Client: The target is the uncharacterized protein MJ1213 from Methanocaldococcus jannaschii: MKDRKILNEILSNTINELNLNDKKANIKIKIKPLKRKIASISLTNKTIYINKNILPYLSDEEIRFILAHELLHLKYGKYHINEFEEELLFLFPNKEAILINLINKLHQKK

The starting binder is a nanobody: EVQLVESGGGVVQPGGSLRLSCAASGFKISLAIMYWYRQAAGIERELIASIDLNDDTDYVDSVKGRFTISRDNSENTMYLQMNSLRAEDTGLYYCAAEVLRPRSLELVDYWGQGTLVTVSS

Modelled complex:
């Protein structure tokens, strides 16, 4: 299983990379079944939810991407679409390869 | 907005050939799993062929060796080459895509409207 300590370490590092330390320091990770989503964030609950069904197959880089992706929703909200995409691509120039791997992992259980 | 538009259907004699096209817009087919389905009158829609992000293909037994799924990522278009057509191949042919939406990281299914293939004497 992915170690909770490793997950929280990646989260903390990602919050630092996105300059979110002072505003959103109390974000938690919860693992739950999600049918067709890889992850989601609830700002009300201050929680990132990761899909239980794919987590055992994720690399650390894929987890970092997922957490950064969800935290970028916190950083930019729904109205700063271009800034979201620009920062995501800057952090992850290999975004397309990561997305391909994530799609394949969503389909492993089918 | 996402659209899938099929073309290439028509009337053909048994033993003939057709090539169907599925032009996609609003997403890159290189980042999607693409499918062909068909539906005969009064029957549920049937998956007949798929091509994944690695170009691995799969076919229902009834079309193996006769149909070939392919794609051209530069044209954002998927194809179905149908050879040795039979009367039972008559039906409405749909393309479909499973697309990971980049903003939400959610798999969403999209469907075309279909193109009619009629195989008759």
């Amino acid at each position: 299983m992915k170690d909770r300590k490793i997950l929280n370490e990646i989260l903390s590092n990602t919050i630092n990379e996105l300059n979110l330390n002072d505003k959103k320091a109390n974000i938690k990770i919860k693992i739950k079944p999600l049918k067709r989503k890889i992850a989601s964030i609830s700002l009300t609950n201050k929680t990132i939810y990761i899909n239980k069904n794919i987590l055992p197959y994720l690399s650390d880089e894929e987890i970092r991407f997922i957490l950064a992706h969800e935290l970028l929703h916190l950083k930019y909200g729904k109205y700063h679409i271009n800034e979201f995409e620009e920062e995501l691509l800057f952090l992850f120039p290999n975004k397309e390869a990561i997305l391909i791997n994530l799609i394949n992992k969503l389909h492993q259980k089918k | 907005e996402v659209q899938l538009v099929e073309s290439g259907g028509g009337v053909v004699q048994p033993g003939g050939s057709l090539r169907l096209s599925c032009a996609a817009s609003g997403f890159k087919i290189s980042l999607a799993i693409m499918y062909w389905y068909r539906q005969a009158a009064g029957i549920e829609r049937e998956l007949i062929a798929s091509i994944d992000l690695n170009d691995d293909t799969d076919y229902v037994d009834s079309v193996k060796g006769r149909f070939t799924i392919s794609r051209d990522n530069s044209e954002n278009t998927m194809y179905l080459q149908m050879n040795s057509l039979r009367a039972e191949d008559t039906g409405l042919y749909y393309c479909a895509a499973e697309v990971l939406r980049p903003r939400s990281l959610e798999l969403v299914d999209y469907w075309g409207q279909g193109t009619l293939v009629t195989v008759s004497s």

Where do they meet?

Consultant: Numbering sequentially along each chain, without an antibody scheme, the binder's CDR3 loop runs along target Arg36 to Ile38 and reaches His69 and His73. CDR1 and CDR2 face the target helix spanning Glu96 to His107. Every complex here is modeled, and every outcome is predicted from those models rather than measured.

Client: Taking the best design so far as the reference for each step, what does Y35N in CDR1 do?

Consultant: It comes out level in the prediction. Binder Tyr35 only grazes target His107, and Asn makes no lasting contact. CDR3 also loses some contacts. The start remains the reference.

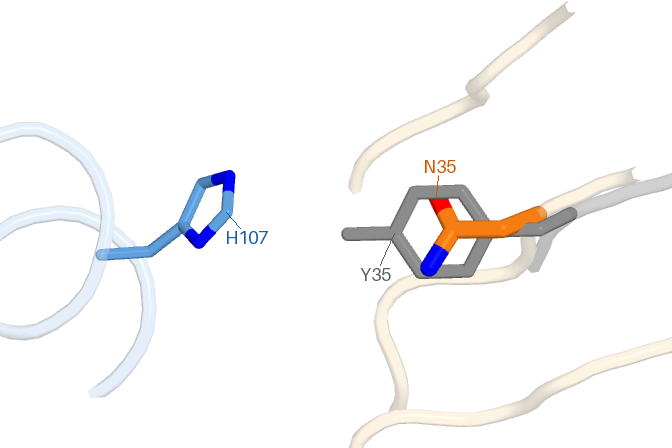
Y35N near target His107, with the old side chain gray, the new one orange and target residues blue. The close-ups each come from a single predicted structure, whose polar contacts are dashed; a bond that most other predictions lack is treated as absent in the text.

Client: And I33M, also in CDR1?

Consultant: The prediction is a tie, so Ile stays. Both hydrophobic side chains rest against target His107, apparently doing the same job.

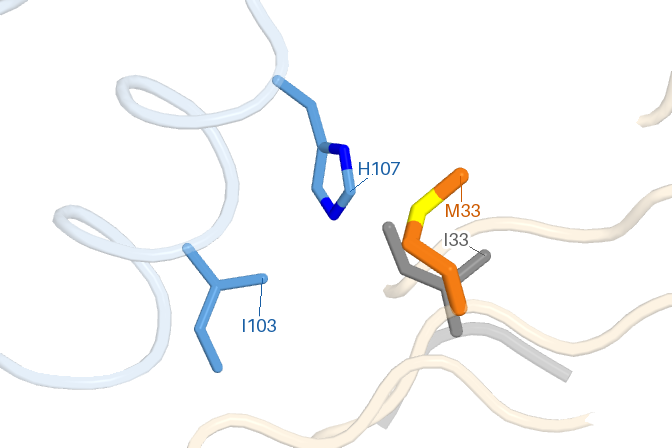
I33M with target Ile103 and His107.

Client: What about N54F in CDR2?

Consultant: That comes out ahead in the prediction and becomes the reference. Asn hardly reaches target Asn104, whereas Phe lies against Ile100 and Asn104, and binder Leu53 now meets Asn104 too. The ring probably helps by covering nonpolar surface on the helix.

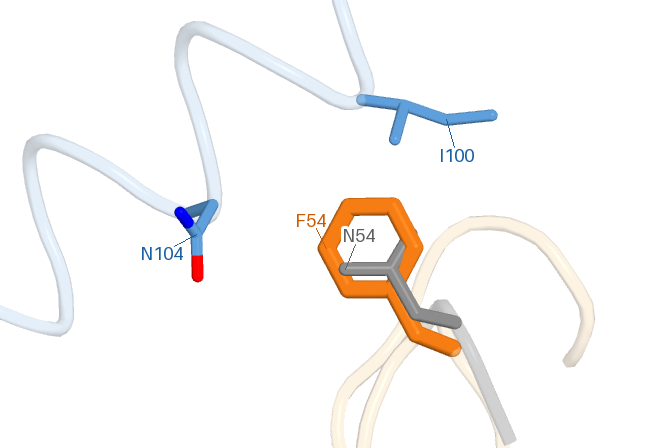
N54F with target Ile100 and Asn104.

Client: How does R101L in CDR3 fare?

Consultant: It falls behind. Neither residue holds a target contact, but elsewhere binder Glu98 loses its salt bridge to target Arg36. The cost may be indirect, through the loop's shape.

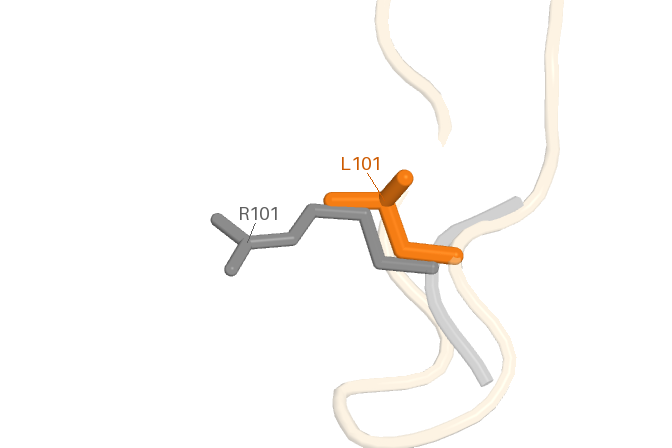
R101L, with no target residue close enough to draw.

Client: What if CDR2 takes F54Y?

Consultant: The two finish about even, and Phe stays. Tyr keeps the packing against target Ile100 and Asn104 and adds a hydrogen bond to Asn101. That bond may merely replace one with water.

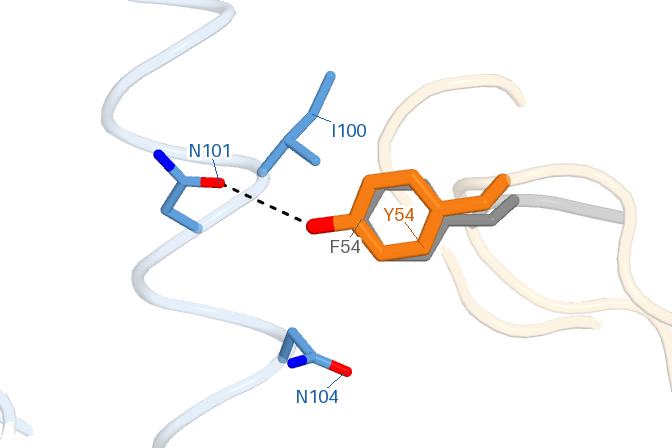
F54Y with target Ile100, Asn101 and Asn104.

Client: And L53F next door?

Consultant: It is level in the prediction, so Leu is kept. Either residue sits against target Ile100, Ile103 and Asn104. The ring finds no new partner, and binder Phe54 loses touch with Asn104.

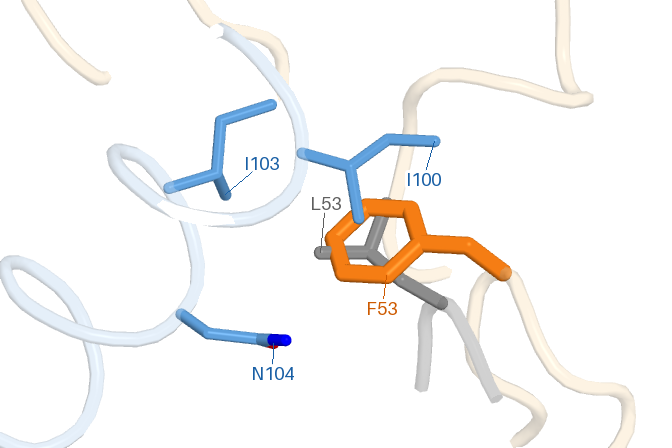
L53F with target Ile100, Ile103 and Asn104.

Client: What does L107D do in CDR3?

Consultant: It comes out far behind. Binder Leu107 nestles against target Arg36 and Leu106 while its backbone hydrogen-bonds to Arg36. With Asp, the binder cannot be placed reliably, plausibly because burying a charge there is costly.

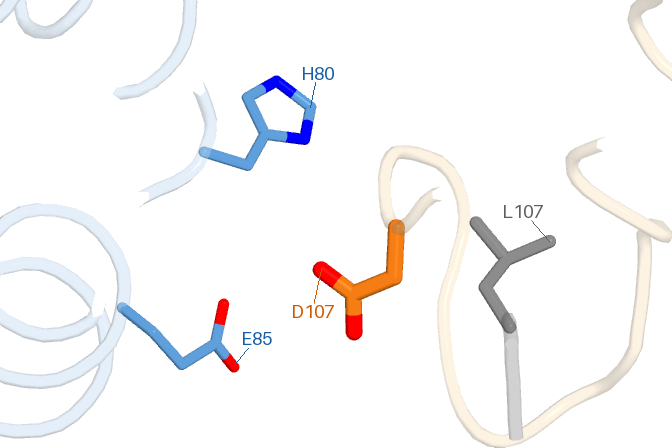
L107D, with the old binder laid onto the new pose and target His80 and Glu85 drawn.

Client: And L107W?

Consultant: This also lands far behind in the prediction, with no trustworthy pose. Trp is hydrophobic, but may be too bulky for Leu's place beside target Arg36 and Leu106.

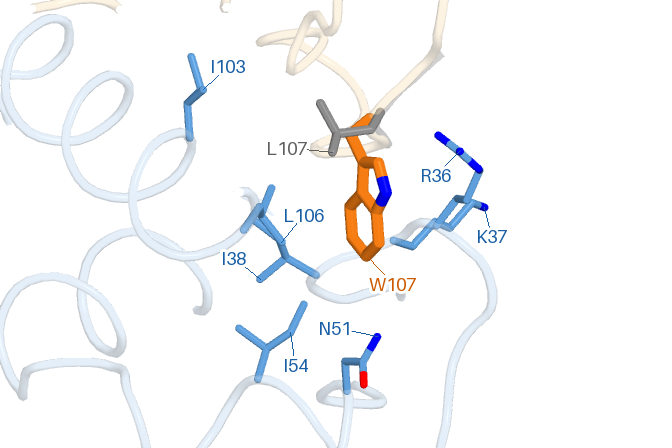
L107W with target residues including Arg36, Ile38, Ile103 and Leu106.

Client: How about D109E in CDR3?

Consultant: The prediction puts it behind. Asp forms a salt bridge with target Arg36, which Glu only brushes. The charge is the same, so the extra carbon probably misplaces it.

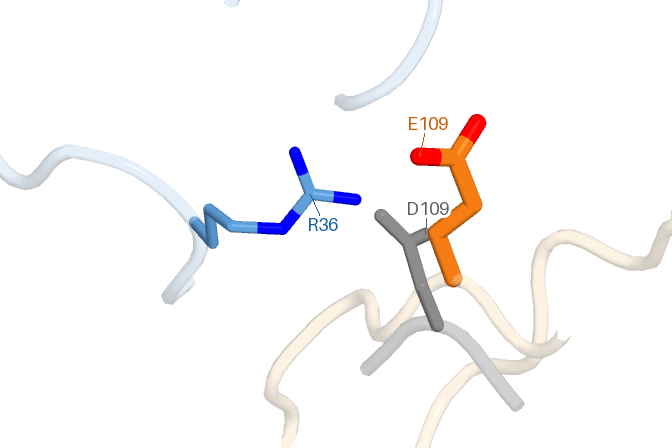
D109E with target Arg36.

Client: What does Y35N give now that the reference has Phe54?

Consultant: This time it comes out behind. The faint touch on target His107 disappears as before, and binder Leu53 slips off target Asn104. These small shifts do not clearly explain the different outcome.

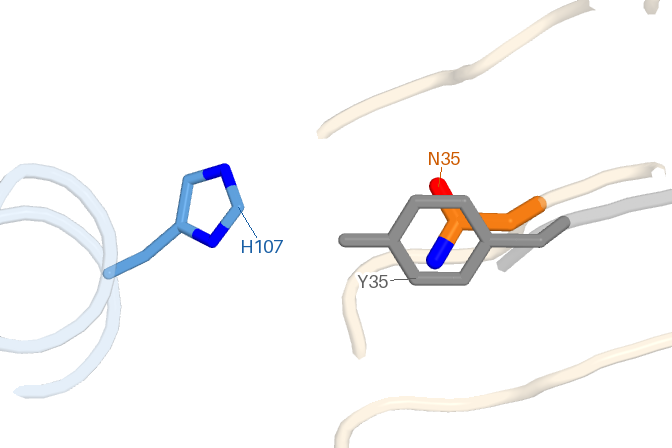
Y35N with target His107.

Client: And E98K in CDR3?

Consultant: It drops far behind. Binder Glu98 makes a salt bridge with target Arg36 and a hydrogen bond to His107, while Lys leaves the binder's placement uncertain. A positive charge facing Arg36 likely turns attraction into repulsion.

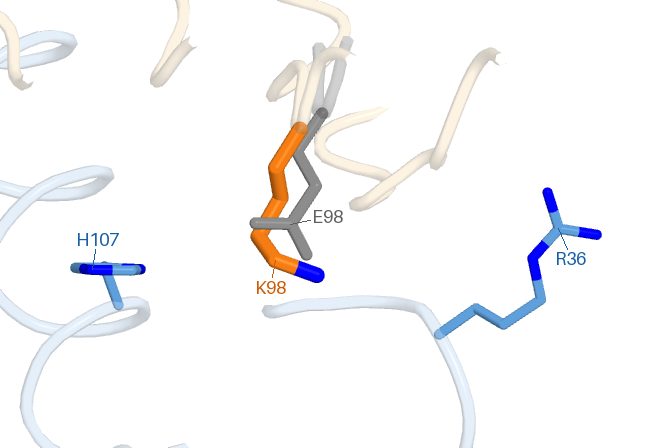
E98K with target Arg36 and His107.

Client: What happens with K28H in CDR1?

Consultant: That step ends behind the reference. Lys pairs with target Glu96, but His makes no stable contact, presumably because it is shorter and mostly uncharged.

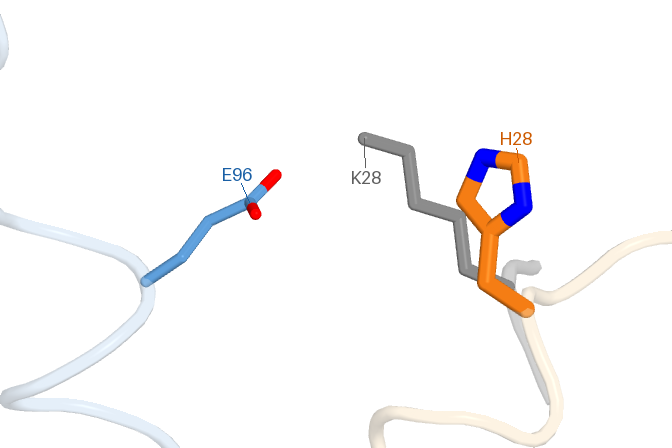
K28H with target Glu96.

Client: And V108Y in CDR3?

Consultant: It is behind in the prediction. Both residues just skim target Arg36, but binder Pro102 and Arg103 lose hydrogen bonds to target His69 and Gly77, respectively, while other contacts form. The larger side chain may shift the loop.

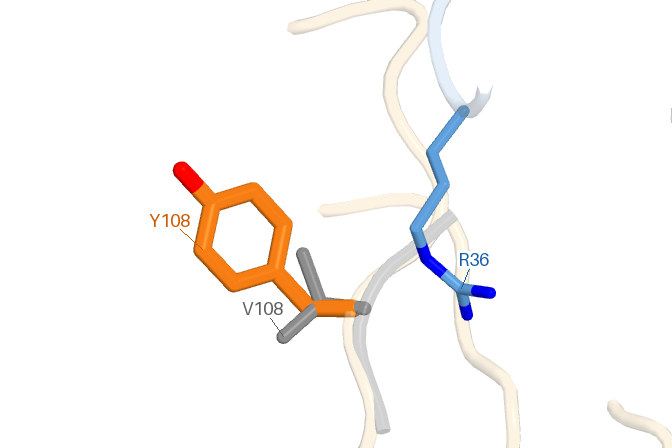
V108Y with target Arg36.

Client: What about L107V?

Consultant: Far behind is where it lands, without a dependable pose. Val is shorter than Leu and branches next to the backbone, so it may miss target Leu106 or disturb the backbone bonds to Arg36.

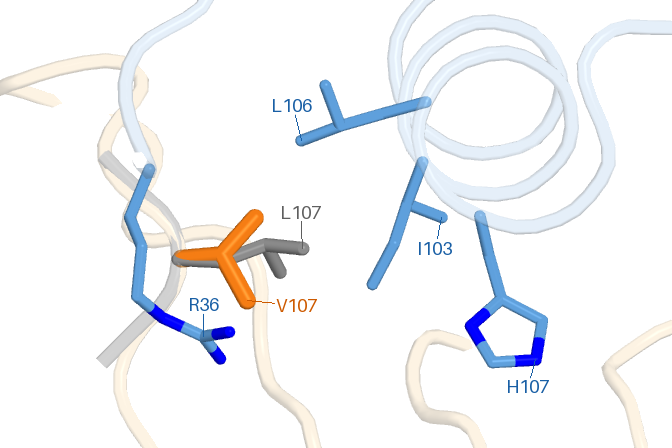
L107V with target Arg36, Ile103, Leu106 and His107.

Client: How does I29V in CDR1 do?

Consultant: It comes out ahead and joins Phe54 in the reference. Neither Ile nor Val keeps a contact with the target, so the contacts do not explain the gain.

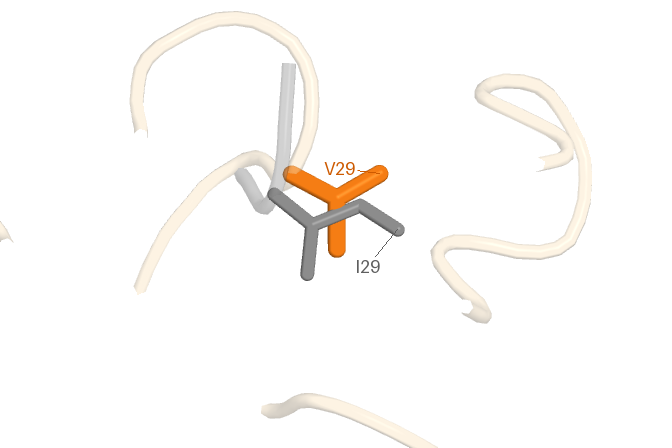
I29V, with no target residue close enough to draw.

Client: And F54G in CDR2?

Consultant: The prediction places it behind. Without a side chain, the packing against target Ile100 and Asn104 is gone, which supports the idea that the ring itself contributes.

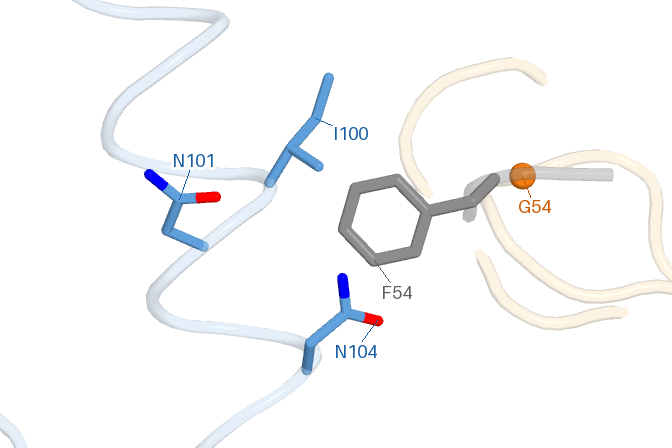
F54G with target Ile100, Asn101 and Asn104.

Client: What does L53F do with Val29 in place?

Consultant: Now it comes out far behind. Phe still meets target Ile100, Ile103 and Asn104, and binder Phe54 again loses Asn104. Binder Leu107 also trades packing against target His107 and Lys110 for Arg36. That shift may matter, but hardly explains so large a drop.

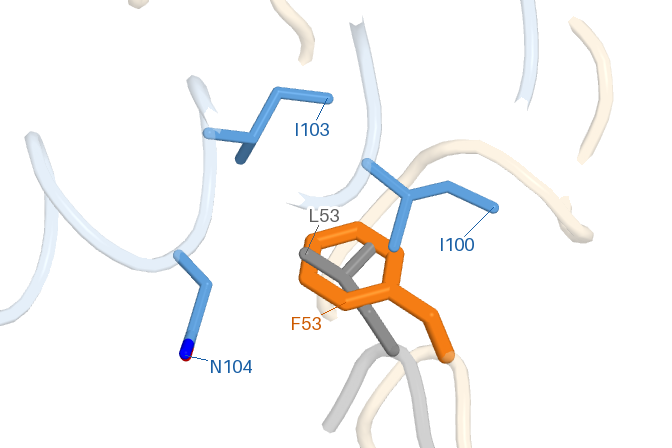
L53F with target Ile100, Ile103 and Asn104.

Client: What about D56N in CDR2?

Consultant: It edges slightly ahead in the prediction and is carried into the reference. The change removes a negative charge, but neither residue holds on to the target, so the contacts offer no explanation.

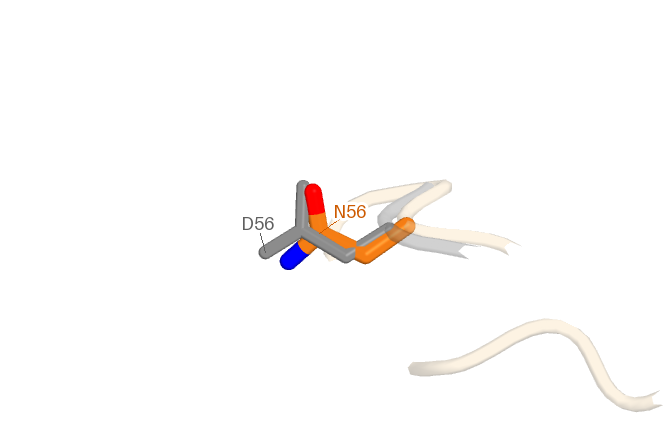
D56N, with no target residue close enough to draw.

Client: And I33T in CDR1?

Consultant: That falls far behind. Ile leans on target His107, which Thr scarcely reaches, and binder Glu98 loses a salt bridge to target Lys110. Since Met is tolerated in an earlier step, Thr is probably too small or too polar.

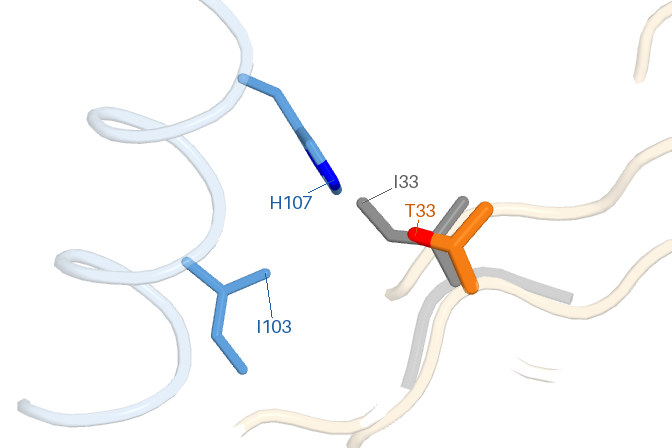
I33T with target Ile103 and His107.

Client: Which design is best overall?

Consultant: The one with I29V+N54F+D56N, which comes out far ahead of the start in the prediction and has a confidently modeled interface. Its sequence is: EVQLVESGGGVVQPGGSLRLSCAASGFKVSLAIMYWYRQAAGIERELIASIDLFDNTDYVDSVKGRFTISRDNSENTMYLQMNSLRAEDTGLYYCAAEVLRPRSLELVDYWGQGTLVTVSS

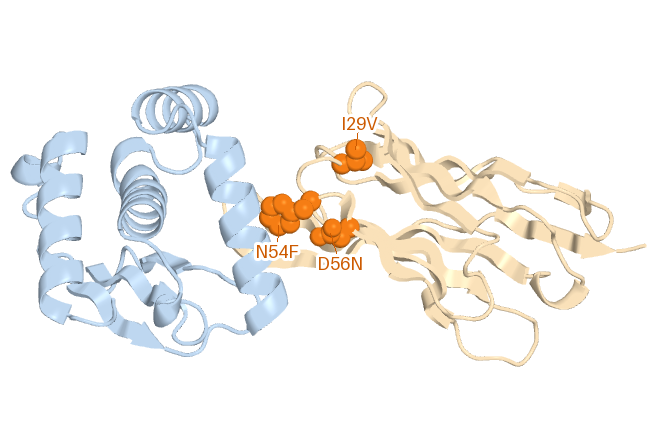
The whole final complex, with the target pale blue, the binder pale orange and the side chains that differ from the start as orange spheres.

Client: So what does this target want from a binder?

Consultant: The predictions favor a CDR3 whose Leu105 and Leu107 pair backbone to backbone with target Ile38 and Arg36, while binder Pro102 and Arg103 reach target His69 and His73. Of those binder positions only 107 is varied, and Leu is far ahead of Asp, Trp and Val. They also favor matched charges at a suitable reach: binder Glu98 and Asp109 against target Arg36, and binder Lys28 against target Glu96.

Along the target helix, they favor an aromatic ring at binder position 54, Leu at 53 and a sizeable hydrophobic side chain at 33. Away from direct contact, they prefer binder Val29 and, slightly, Asn56.

They argue against reversing the charge at binder position 98, lengthening 109, shortening 28, shrinking 33 or 54, and enlarging 53. They also favor keeping binder Tyr35, Arg101 and Val108, even though these have little or no contact with the target.